Side-chain swaps in an antibody Fv modelled against an archaeal phage protein

The Fv covered a surface of the target, a phage protein from Archaea, made up of an aspartate-rich loop, the strands and loops beside it, and a partly hydrophobic patch near the C-terminus. The structures and binding effects described here were computed, not measured.

Target sequence: MSENLNVTLCYYGISPWEIEVLYGFLNSHFTIIQDEIEANDDDFVSFLDVDIPLTFNDAFFQWFDFKRWEKVKAVFKEMKRRRGSGNALKIVINFSGNPKIGFTIDTEDKQWFDNAIEKIDSVLELLPYHLDPQKIPSDVTEVSYKFDSKSIRWRLNTASSAEKQFMFKGDSWKEIK

Starting Fv: VH: QVQLVQSGAEVKKPGSSVKVSCKASGGLLFDSSVSWVRQAPGQGLEWMGWIRIRTGNTNYAQKFQGRVIITADESSNTAYMELNSLKSEDTAVYYCAKKKKNRNRRQSDQVGVGLAIWGQGTMVTVSS VL: DIVLTQTPLSLPVSLGDQASISCRSSQSLVDSQGNNKLHWYLQKPGQSPKLLIYKASNRASGVPDRFSGSGSGTDFTLKISRVEAEDLGVYFCSQRVDPKTITFGAGTKLELK

The two are predicted to dock like this:
């Protein structure tokens, strides 16, 4: 049995029942910290930030089990289905590590929302190329991805260090001044 | 501190189009939606639409449906509002505006509510 | 569409007066968490609008405590306890209870007698 690994669920506009279902799929492997916050983003009726205290890699998915991961993804897709296009939902999924890896899913269209959710684990094959020390700025602590609906894939978006922020464009990282 | 800087004033003829730009500096434009709001001389504020730049999703006020196109270019940190088939009653100052980014996604400090950051405005005059 | 009706449209004052501005909504502005999605802006002459109050009663950063907002549901009030010269301008209420759309009231001009 692993030591207590804390998943934090930070949210607003998510029903207690939805949180309870998600909790049920996570509780076998994690201690779940629930943090319901007051709405703080006018763009979204509903918000869920999932902070996973493990590195985004093959070992995580072997340990957590891909079948259980499929069920977690199904919960996120059902949250979107229940809200439709009229009730904007944002889900952020973060994995710890150096760097931290983040995925933001905020597409209003359900098909693109579901595609984004389903393709998160496809990023695993790209990590060696995306996190190449020769290409990534030194001392980056966080990398985030954006889902591109035109190509139907996750793409590098932003990165940050303690004092700098970067945007990925033109196949390289550019500092945002 | 994110600042929004808009393109300069324009004089247009009826029937033409105008495209106003809104560039962010000191931060990322695409961390929240960007709204366009206009104000005719001596009149109130009129919301035209917004764009969620990360996804490209837009929503337009019914009055402007079919005439307004809001776009963005993430690489240049710039949003655009294009208004077609201009009439004299489209003479107005056009603003871009956005909410502040939450400093920490888990904080409940409420900084991401309301339009806290506004461009300086762009005067568009439509006259024959 | 949600309609916001502001009263009065013009409010002449002397410096030091208390001022009160009303905003009434055609529909409830309460979201699923019980928050009132009503905001107040001040536009000073020649300037862009500036956010004063968000979610009915919360002062934005840097806004003096002489400004206070109150109300819920459909009826909202902005009060200025002692009007100063820098407070002159047009006050707008605005709503975004549904993230898809934003509307503004017609404005209330606060001006010297």
């Amino acid at each position: 049995m692993s030591e207590n690994l804390n998943v934090t669920l930070c949210y607003y506009g998510i029903s207690p029942w939805e949180i309870e279902v998600l909790y049920g799929f996570l509780n076998s492997h994690f201690t779940i910290i629930q943090d319901e916050i007051e709405a703080n983003d006018d763009d979204f009726v509903s918000f869920l930030d999932v902070d996973i205290p493990l590195t985004f890699n093959d070992a995580f998915f072997q340990w957590f089990d891909f079948k259980r991961w499929e069920k977690v993804k199904a919960v996120f897709k059902e949250m979107k289905r229940r809200r439709g296009s009229g009730n904007a939902l944002k889900i952020v999924i973060n994995f710890s590590g150096n760097p931290k890896i983040g995925f933001t899913i905020d597409t209003e269209d359900k098909q693109w929302f579901d595609n984004a959710i389903e393709k998160i684990d496809s990023v695993l094959e790209l990590l060696p190329y995306h996190l190449d020390p020769q290409k990534i700025p030194s001392d980056v602590t966080e990398v985030s991805y954006k889902f591109d609906s035109k190509s139907i894939r996750w793409r590098l978006n932003t990165a940050s260090s303690a004092e700098k922020q970067f945007m990925f464009k033109g196949d390289s990282w550019k500092e945002i001044k | 501190q994110v600042q929004l800087v808009q393109s300069g004033a324009e004089v247009k003829k009826p029937g033409s189009s105008v495209k106003v730009s809104c560039k962010a500096s000191g931060g990322l434009l695409f961390d929240s939606s960007v709204s366009w709001v206009r104000q005719a001389p001596g009149q109130g504020l009129e919301w035209m639409g917004w764009i969620r730049i990360r996804t490209g999703n837009t929503n337009y006020a019914q009055k402007f449906q079919g005439r307004v196109i809001i776009t963005a270019d993430e690489s240049s940190n710039t949003a655009y509002m294009e208004l077609n088939s201009l009439k004299s009653e489209d003479t107005a100052v056009y603003y871009c505006a956005k909410k502040k980014k939450n400093r920490n996604r888990r904080q409940s400090d409420q900084v991401g509510v309301g339009l806290a950051i506004w461009g300086q405005g762009t005067m568009v005059t439509v006259s024959s | 569409d949600i309609v916001l009706t502001q009263t009065p449209l013009s409010l002449p004052v002397s410096l030091g007066d208390q001022a009160s501005i009303s905003c009434r909504s055609s529909q409830s502005l309460v979201d699923s968490q019980g928050n009132n999605k009503l905001h107040w802006y001040l536009q000073k002459p020649g300037q862009s609008p500036k956010l004063l109050i968000y979610k009915a009663s919360n002062r934005a950063s840097g806004v003096p405590d002489r400004f206070s907002g109150s109300g819920s549901g459909t009826d909202f009030t902005l009060k200025i306890s002692r009007v100063e010269a820098e407070d002159l301008g047009v006050y707008f209420c605005s709503q975004r209870v549904d993230p898809k759309t934003i509307t503004f009231g017609a404005g209330t001009k606060l001006e010297l007698k």

Heavy- and light-chain residues carry the prefixes H: and L: and are numbered sequentially along each chain, not by an antibody scheme. Residues without a prefix belong to the target. In the starting model, CDR-H3 and the light-chain loops gathered around the stretch from Glu38 to Val45, CDR-H2 reached Asp106 and Glu108, and CDR-H1 extended to Thr158, Met167 and Ile176. Each mutant was built from and compared with the parent, the best design up to that point.

Relative to the parent, L:R96Y in CDR-L3 probably bound far worse. L:Arg96 had rested against Asp42 and formed a salt bridge with Asp43. The mutant could not be placed reliably on the target, so the tyrosine's contacts were unknown. A neutral ring cannot balance a carboxylate's charge, which suggested that this acidic site depended on the arginine. The swap was dropped.

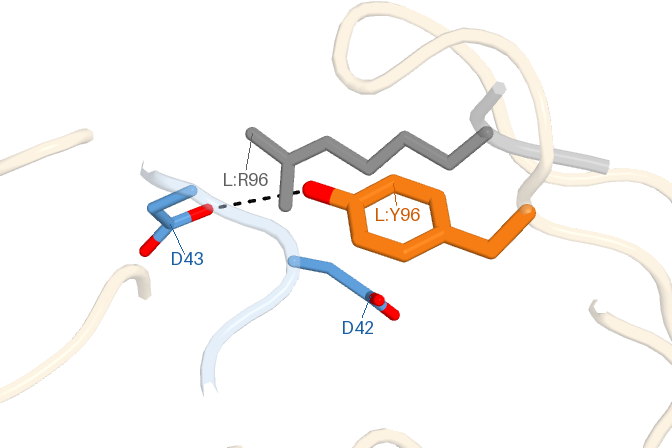
L:R96Y beside target Asp42 and Asp43, with the old side chain in gray, the new one in orange and target residues in blue. Only one of the repeated predictions is pictured each time, with dashes for its possible hydrogen bonds; the description keeps to bonds found in a majority of the models.

Once H:R106K was made in CDR-H3, the predicted interaction was about as strong as in the parent. The arginine had only grazed Thr8, Cys10, Asp35 and Ile37, and the lysine grazed Asp35 alone. Exchanging one long cation for another at so loose a contact apparently mattered little, and the parent was retained.

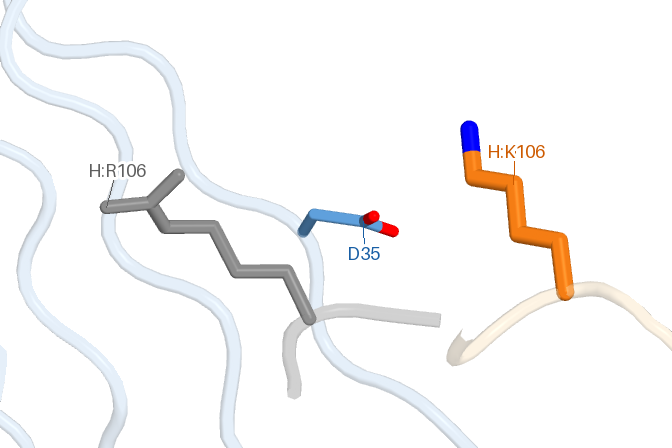
H:R106K near target Asp35, with the old binder laid onto the new pose.

Probably, H:R105Y left the Fv binding about as tightly as before. This CDR-H3 arginine had formed a salt bridge with Asp49. The tyrosine instead lay against Asn40, Asp41 and Phe47, hydrogen-bonded to Asp41 and Lys90, and bonded through its backbone to Asn40. Ring packing and new polar contacts may have offset the lost ion pair. The swap was not kept.

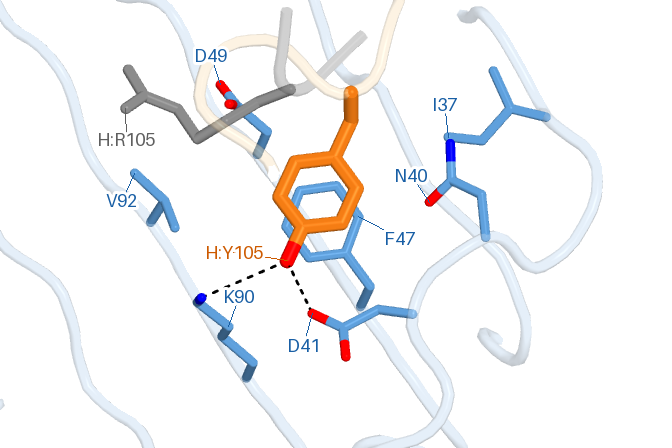
H:R105Y among target Ile37, Asn40, Asp41, Phe47, Asp49, Lys90 and Val92.

With L:Q33N introduced in CDR-L1, predicted affinity rose. The glutamine had hydrogen-bonded to the backbone of Ile37 and Ala39, whereas the asparagine, one methylene shorter, sat against Ala39 and bonded to the backbone of Val45. Elsewhere, L:His39 gained a hydrogen bond to Asp42 and H:Arg105 met Phe47, while L:Lys100 left Gly86. The shorter amide may have let the light chain settle more snugly against the acidic loop. This mutant became the parent.

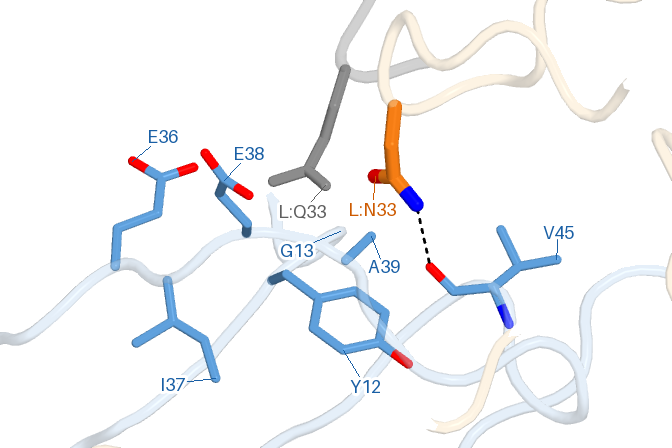
L:Q33N with target Tyr12, Gly13, Glu36, Ile37, Glu38, Ala39 and Val45.

For H:N57Y in CDR-H2, predicted binding held. Both side chains lay against Glu108, and the tyrosine added a hydrogen bond to the backbone of Asp109, while H:Arg105 lost its contact with Phe47. The position evidently had room for a ring but drew no net benefit from it, so the asparagine stayed.

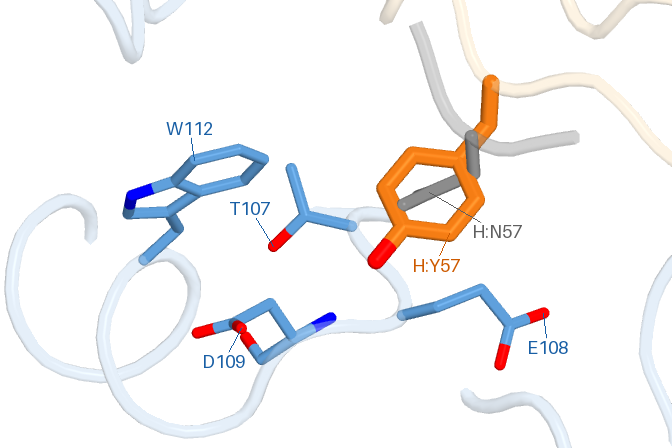
H:N57Y with target Thr107, Glu108, Asp109 and Trp112.

Compared with the parent, H:G27W + L:N33H + L:R96Y + L:K100Q was expected to bind far worse. No dependable complex emerged. In the parent, H:Gly27 of CDR-H1 had brushed Ile176, L:Asn33 had engaged Ala39 and Val45, and in CDR-L3, L:Arg96 and L:Lys100 had paired with Asp43 and Glu108, respectively. The mutant thus removed positive charge that faced acidic partners. L:R96Y had been very damaging alone and might have sufficed here, so the other swaps could not be judged. None was carried forward.

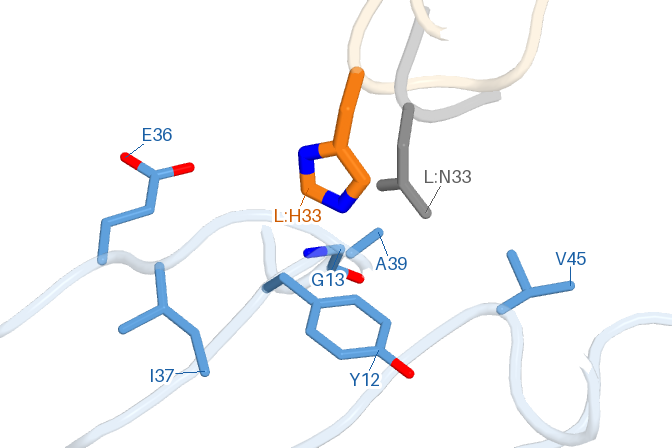
L:N33H with target Tyr12, Gly13, Glu36, Ile37, Ala39 and Val45, the mutant being laid onto the earlier design's pose.

When H:G112K was made in CDR-H3, the modelled interaction was severely undermined. The glycine had formed backbone-to-backbone hydrogen bonds with Asn40 and Asp42, but the lysine kept only a glancing contact with Asn40. H:Arg105 also left Phe47, and new contacts of H:Leu28 with Gln165 and L:Arg96 with Asp43 did not compensate. Glycine's small size and conformational freedom probably allowed the two main chains to meet, an advantage that extra positive charge could not replace. The swap was rejected.

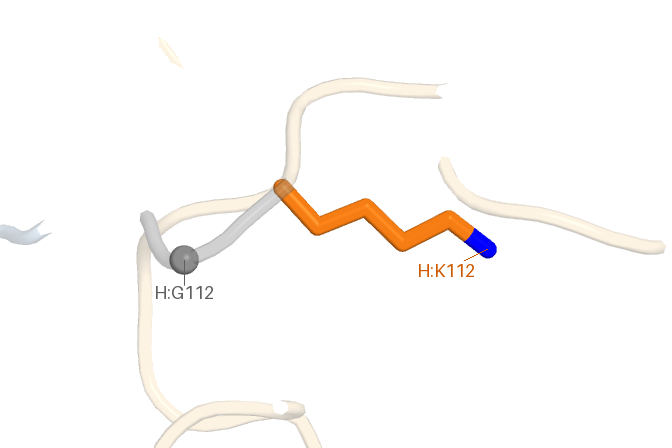
H:G112K, with the old binder laid onto the new pose and no target residue near enough to be drawn.

H:F30I in CDR-H1 probably left the Fv binding more tightly. The phenylalanine had rested on Thr158 and Met167, while the smaller, branched isoleucine only skimmed Asn157 and Thr158, so local contacts did not explain the gain. Farther away, H:Asn102 gained a hydrogen bond to Asn40 and L:Arg96 closed against Asp43, although H:Ser33 lost its backbone bond to Asp43 and H:Arg105 its contact with Phe47. Removing the ring may have eased the seating of the Fv as a whole. This mutant became the parent.

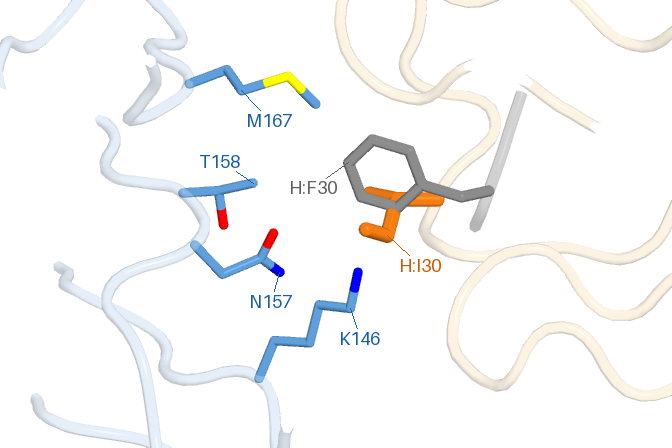
H:F30I with target Lys146, Asn157, Thr158 and Met167.

With H:S33V + H:R52F + H:V113G + H:G114S introduced, predicted affinity fell steeply. The mutant had no trustworthy binding geometry. Previously, H:Ser33 in CDR-H1 had hydrogen-bonded to Asp43, and H:Arg52 in CDR-H2 had lain against Phe44 and bonded to the Asp106 backbone. In CDR-H3, H:Val113 had covered Asn40 and Asp42, and the H:Gly114 backbone had bonded to Asp42. Losing polar side chains, hydrophobic cover or a flexible glycine could each have contributed, but their effects were not separated. The set was discarded.

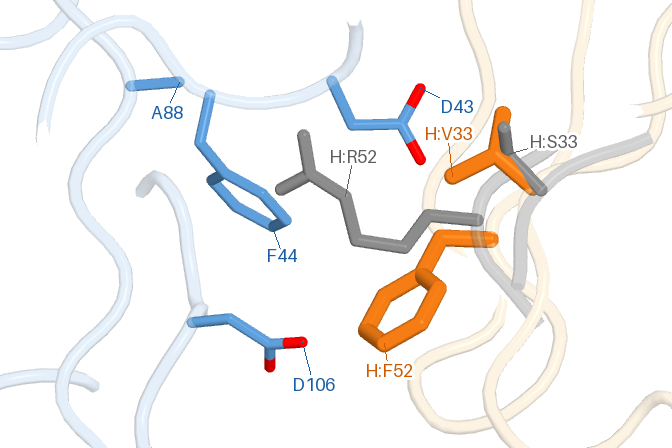
H:R52F and H:S33V with target Asp43, Phe44, Ala88 and Asp106, the mutant being laid onto the earlier design's pose.

For L:K55Y in CDR-L2, computed binding was essentially unchanged. Lysine and tyrosine each hydrogen-bonded to the backbone of Ala39, suggesting that a donor of adequate reach served here with or without a charge. The lysine was retained.

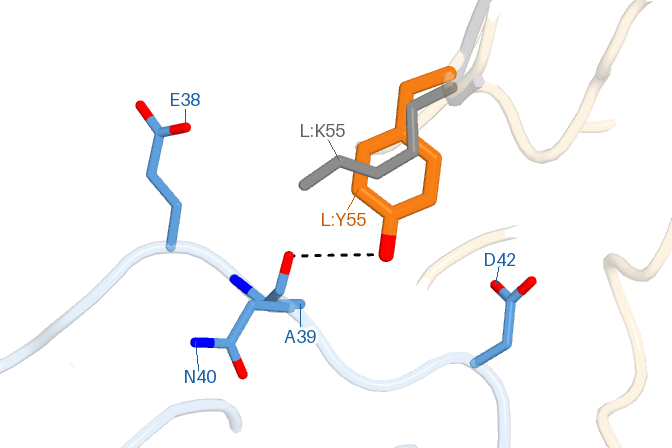
L:K55Y with target Glu38, Ala39, Asn40 and Asp42.

Relative to the parent, H:S33H + H:N102Y + L:N35Y + L:K100T probably bound much more weakly. H:His33 preserved the hydrogen bond to Asp43 and pressed against that residue, and L:Tyr35 in CDR-L1 turned a faint contact with Ala39 into packing against Glu38 and Ala39. However, H:Tyr102 in CDR-H3 made no lasting contact, whereas the asparagine had bonded to the side chain and backbone of Asn40. L:Thr100 lost the lysine's light contacts with Ser85 and Glu108. H:Thr55 also ceased to lie against Asp106, as did H:Lys99 against Asp43. The lost Asn40 bonds were a plausible cause, though no swap was isolated, and none was kept.

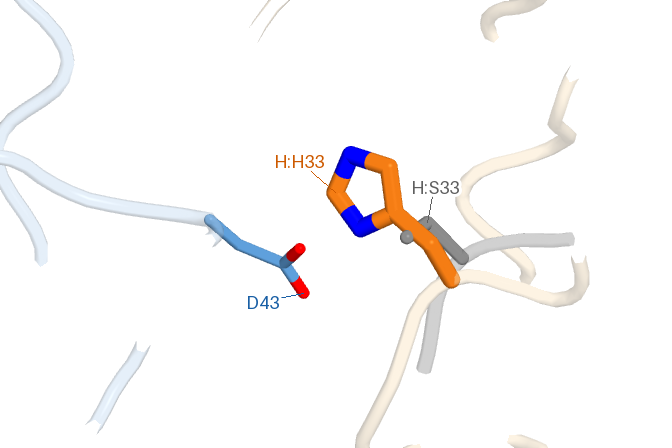
H:S33H beside target Asp43.

Once H:K99R was made in CDR-H3, the predicted interaction was preserved. Both cations formed salt bridges with Asp41 and Asp43. The arginine leaned on Asp41 instead of Asp43 and came near the like-charged Lys90, while H:Ser33 regained its backbone bond to Asp43 and L:Arg96 packed less closely there. The conserved charge seemed to matter more than the shape, and the parent stood.

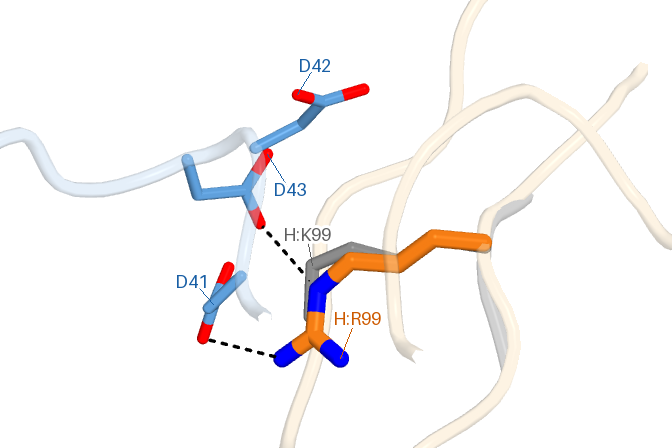
H:K99R with target Asp41, Asp42 and Asp43.

In all likelihood, H:V111N left the Fv binding about as tightly. This CDR-H3 valine had scarcely reached Asn40, and the asparagine made no persistent contact, although H:Lys99 settled against Asp41. The side chain appeared to contribute little to the interface, and the swap was not adopted.

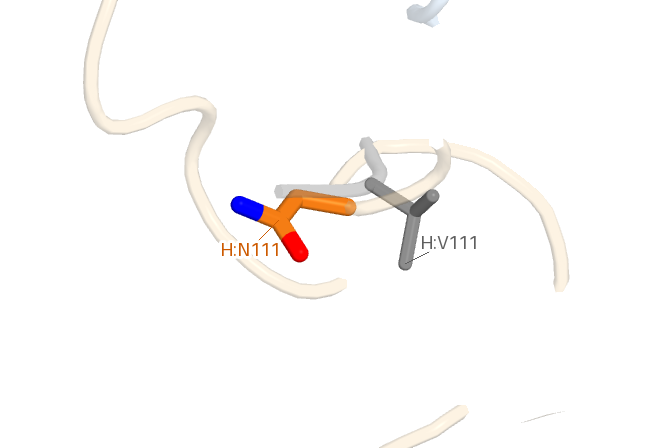
H:V111N, with no target residue near enough to be drawn.

With H:L28F + H:T55S + H:S108R + H:V113L introduced, predicted affinity rose. In CDR-H1, H:Leu28 had rested only on Ile176, whereas the phenylalanine also spread over Thr158, Gln165, Phe166 and Met167. H:Ser55 in CDR-H2 kept the threonine's contacts with Asp106 and Thr107. In CDR-H3, H:Arg108 replaced an unengaged serine, pairing with Asp35 and lying along Ile37, and H:Leu113 added Asp41 to the valine's contacts with Asn40 and Asp42. CDR-H2 also drew closer to Asp106 and Glu108, while L:Lys55 lost its bond to Ala39. Broader packing and the new ion pair were plausible contributors, but no single swap could be credited. All four were kept.

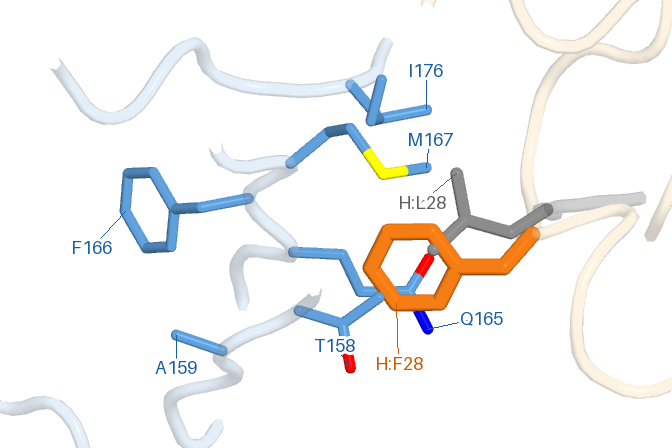
H:L28F with target Thr158, Ala159, Gln165, Phe166, Met167 and Ile176.

That mutant was the best design overall. It carried L:Q33N + H:F30I + H:L28F + H:T55S + H:S108R + H:V113L, had a confidently modelled interface, and was predicted to bind far better than the starting Fv.

Final Fv: VH: QVQLVQSGAEVKKPGSSVKVSCKASGGFLIDSSVSWVRQAPGQGLEWMGWIRIRSGNTNYAQKFQGRVIITADESSNTAYMELNSLKSEDTAVYYCAKKKKNRNRRQRDQVGLGLAIWGQGTMVTVSS VL: DIVLTQTPLSLPVSLGDQASISCRSSQSLVDSNGNNKLHWYLQKPGQSPKLLIYKASNRASGVPDRFSGSGSGTDFTLKISRVEAEDLGVYFCSQRVDPKTITFGAGTKLELK

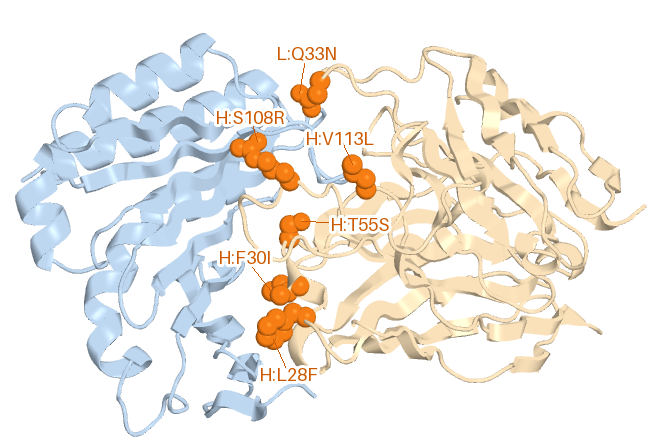
The final complex, with the target in pale blue, the binder in pale orange and side chains that differ from the start as orange spheres.

Taken together, the predictions favored a binder anchored on the acidic loop from Asn40 to Asp43. They supported arginine at L:96, lysine or arginine at H:99, and glycine at H:112 for close backbone pairing. H:Ser33, H:Arg52, H:Asn102 and H:Gly114 also hydrogen-bonded to this loop and appeared worth preserving, although they were changed only in combination. Around this core, the models preferred a short amide at L:33 and isoleucine over phenylalanine at H:30. On the strength of a combined mutant only, they also favored an aromatic ring at H:28 against the Met167 patch, a cation at H:108 near Asp35 and leucine at H:113. The substitutions tried at H:57, H:105, H:106, H:111 and L:55 were tolerated without predicted gain. The clearest things to avoid were trading the charge at L:96 for a neutral ring and putting a long side chain at H:112, even a positive one facing so acidic a surface.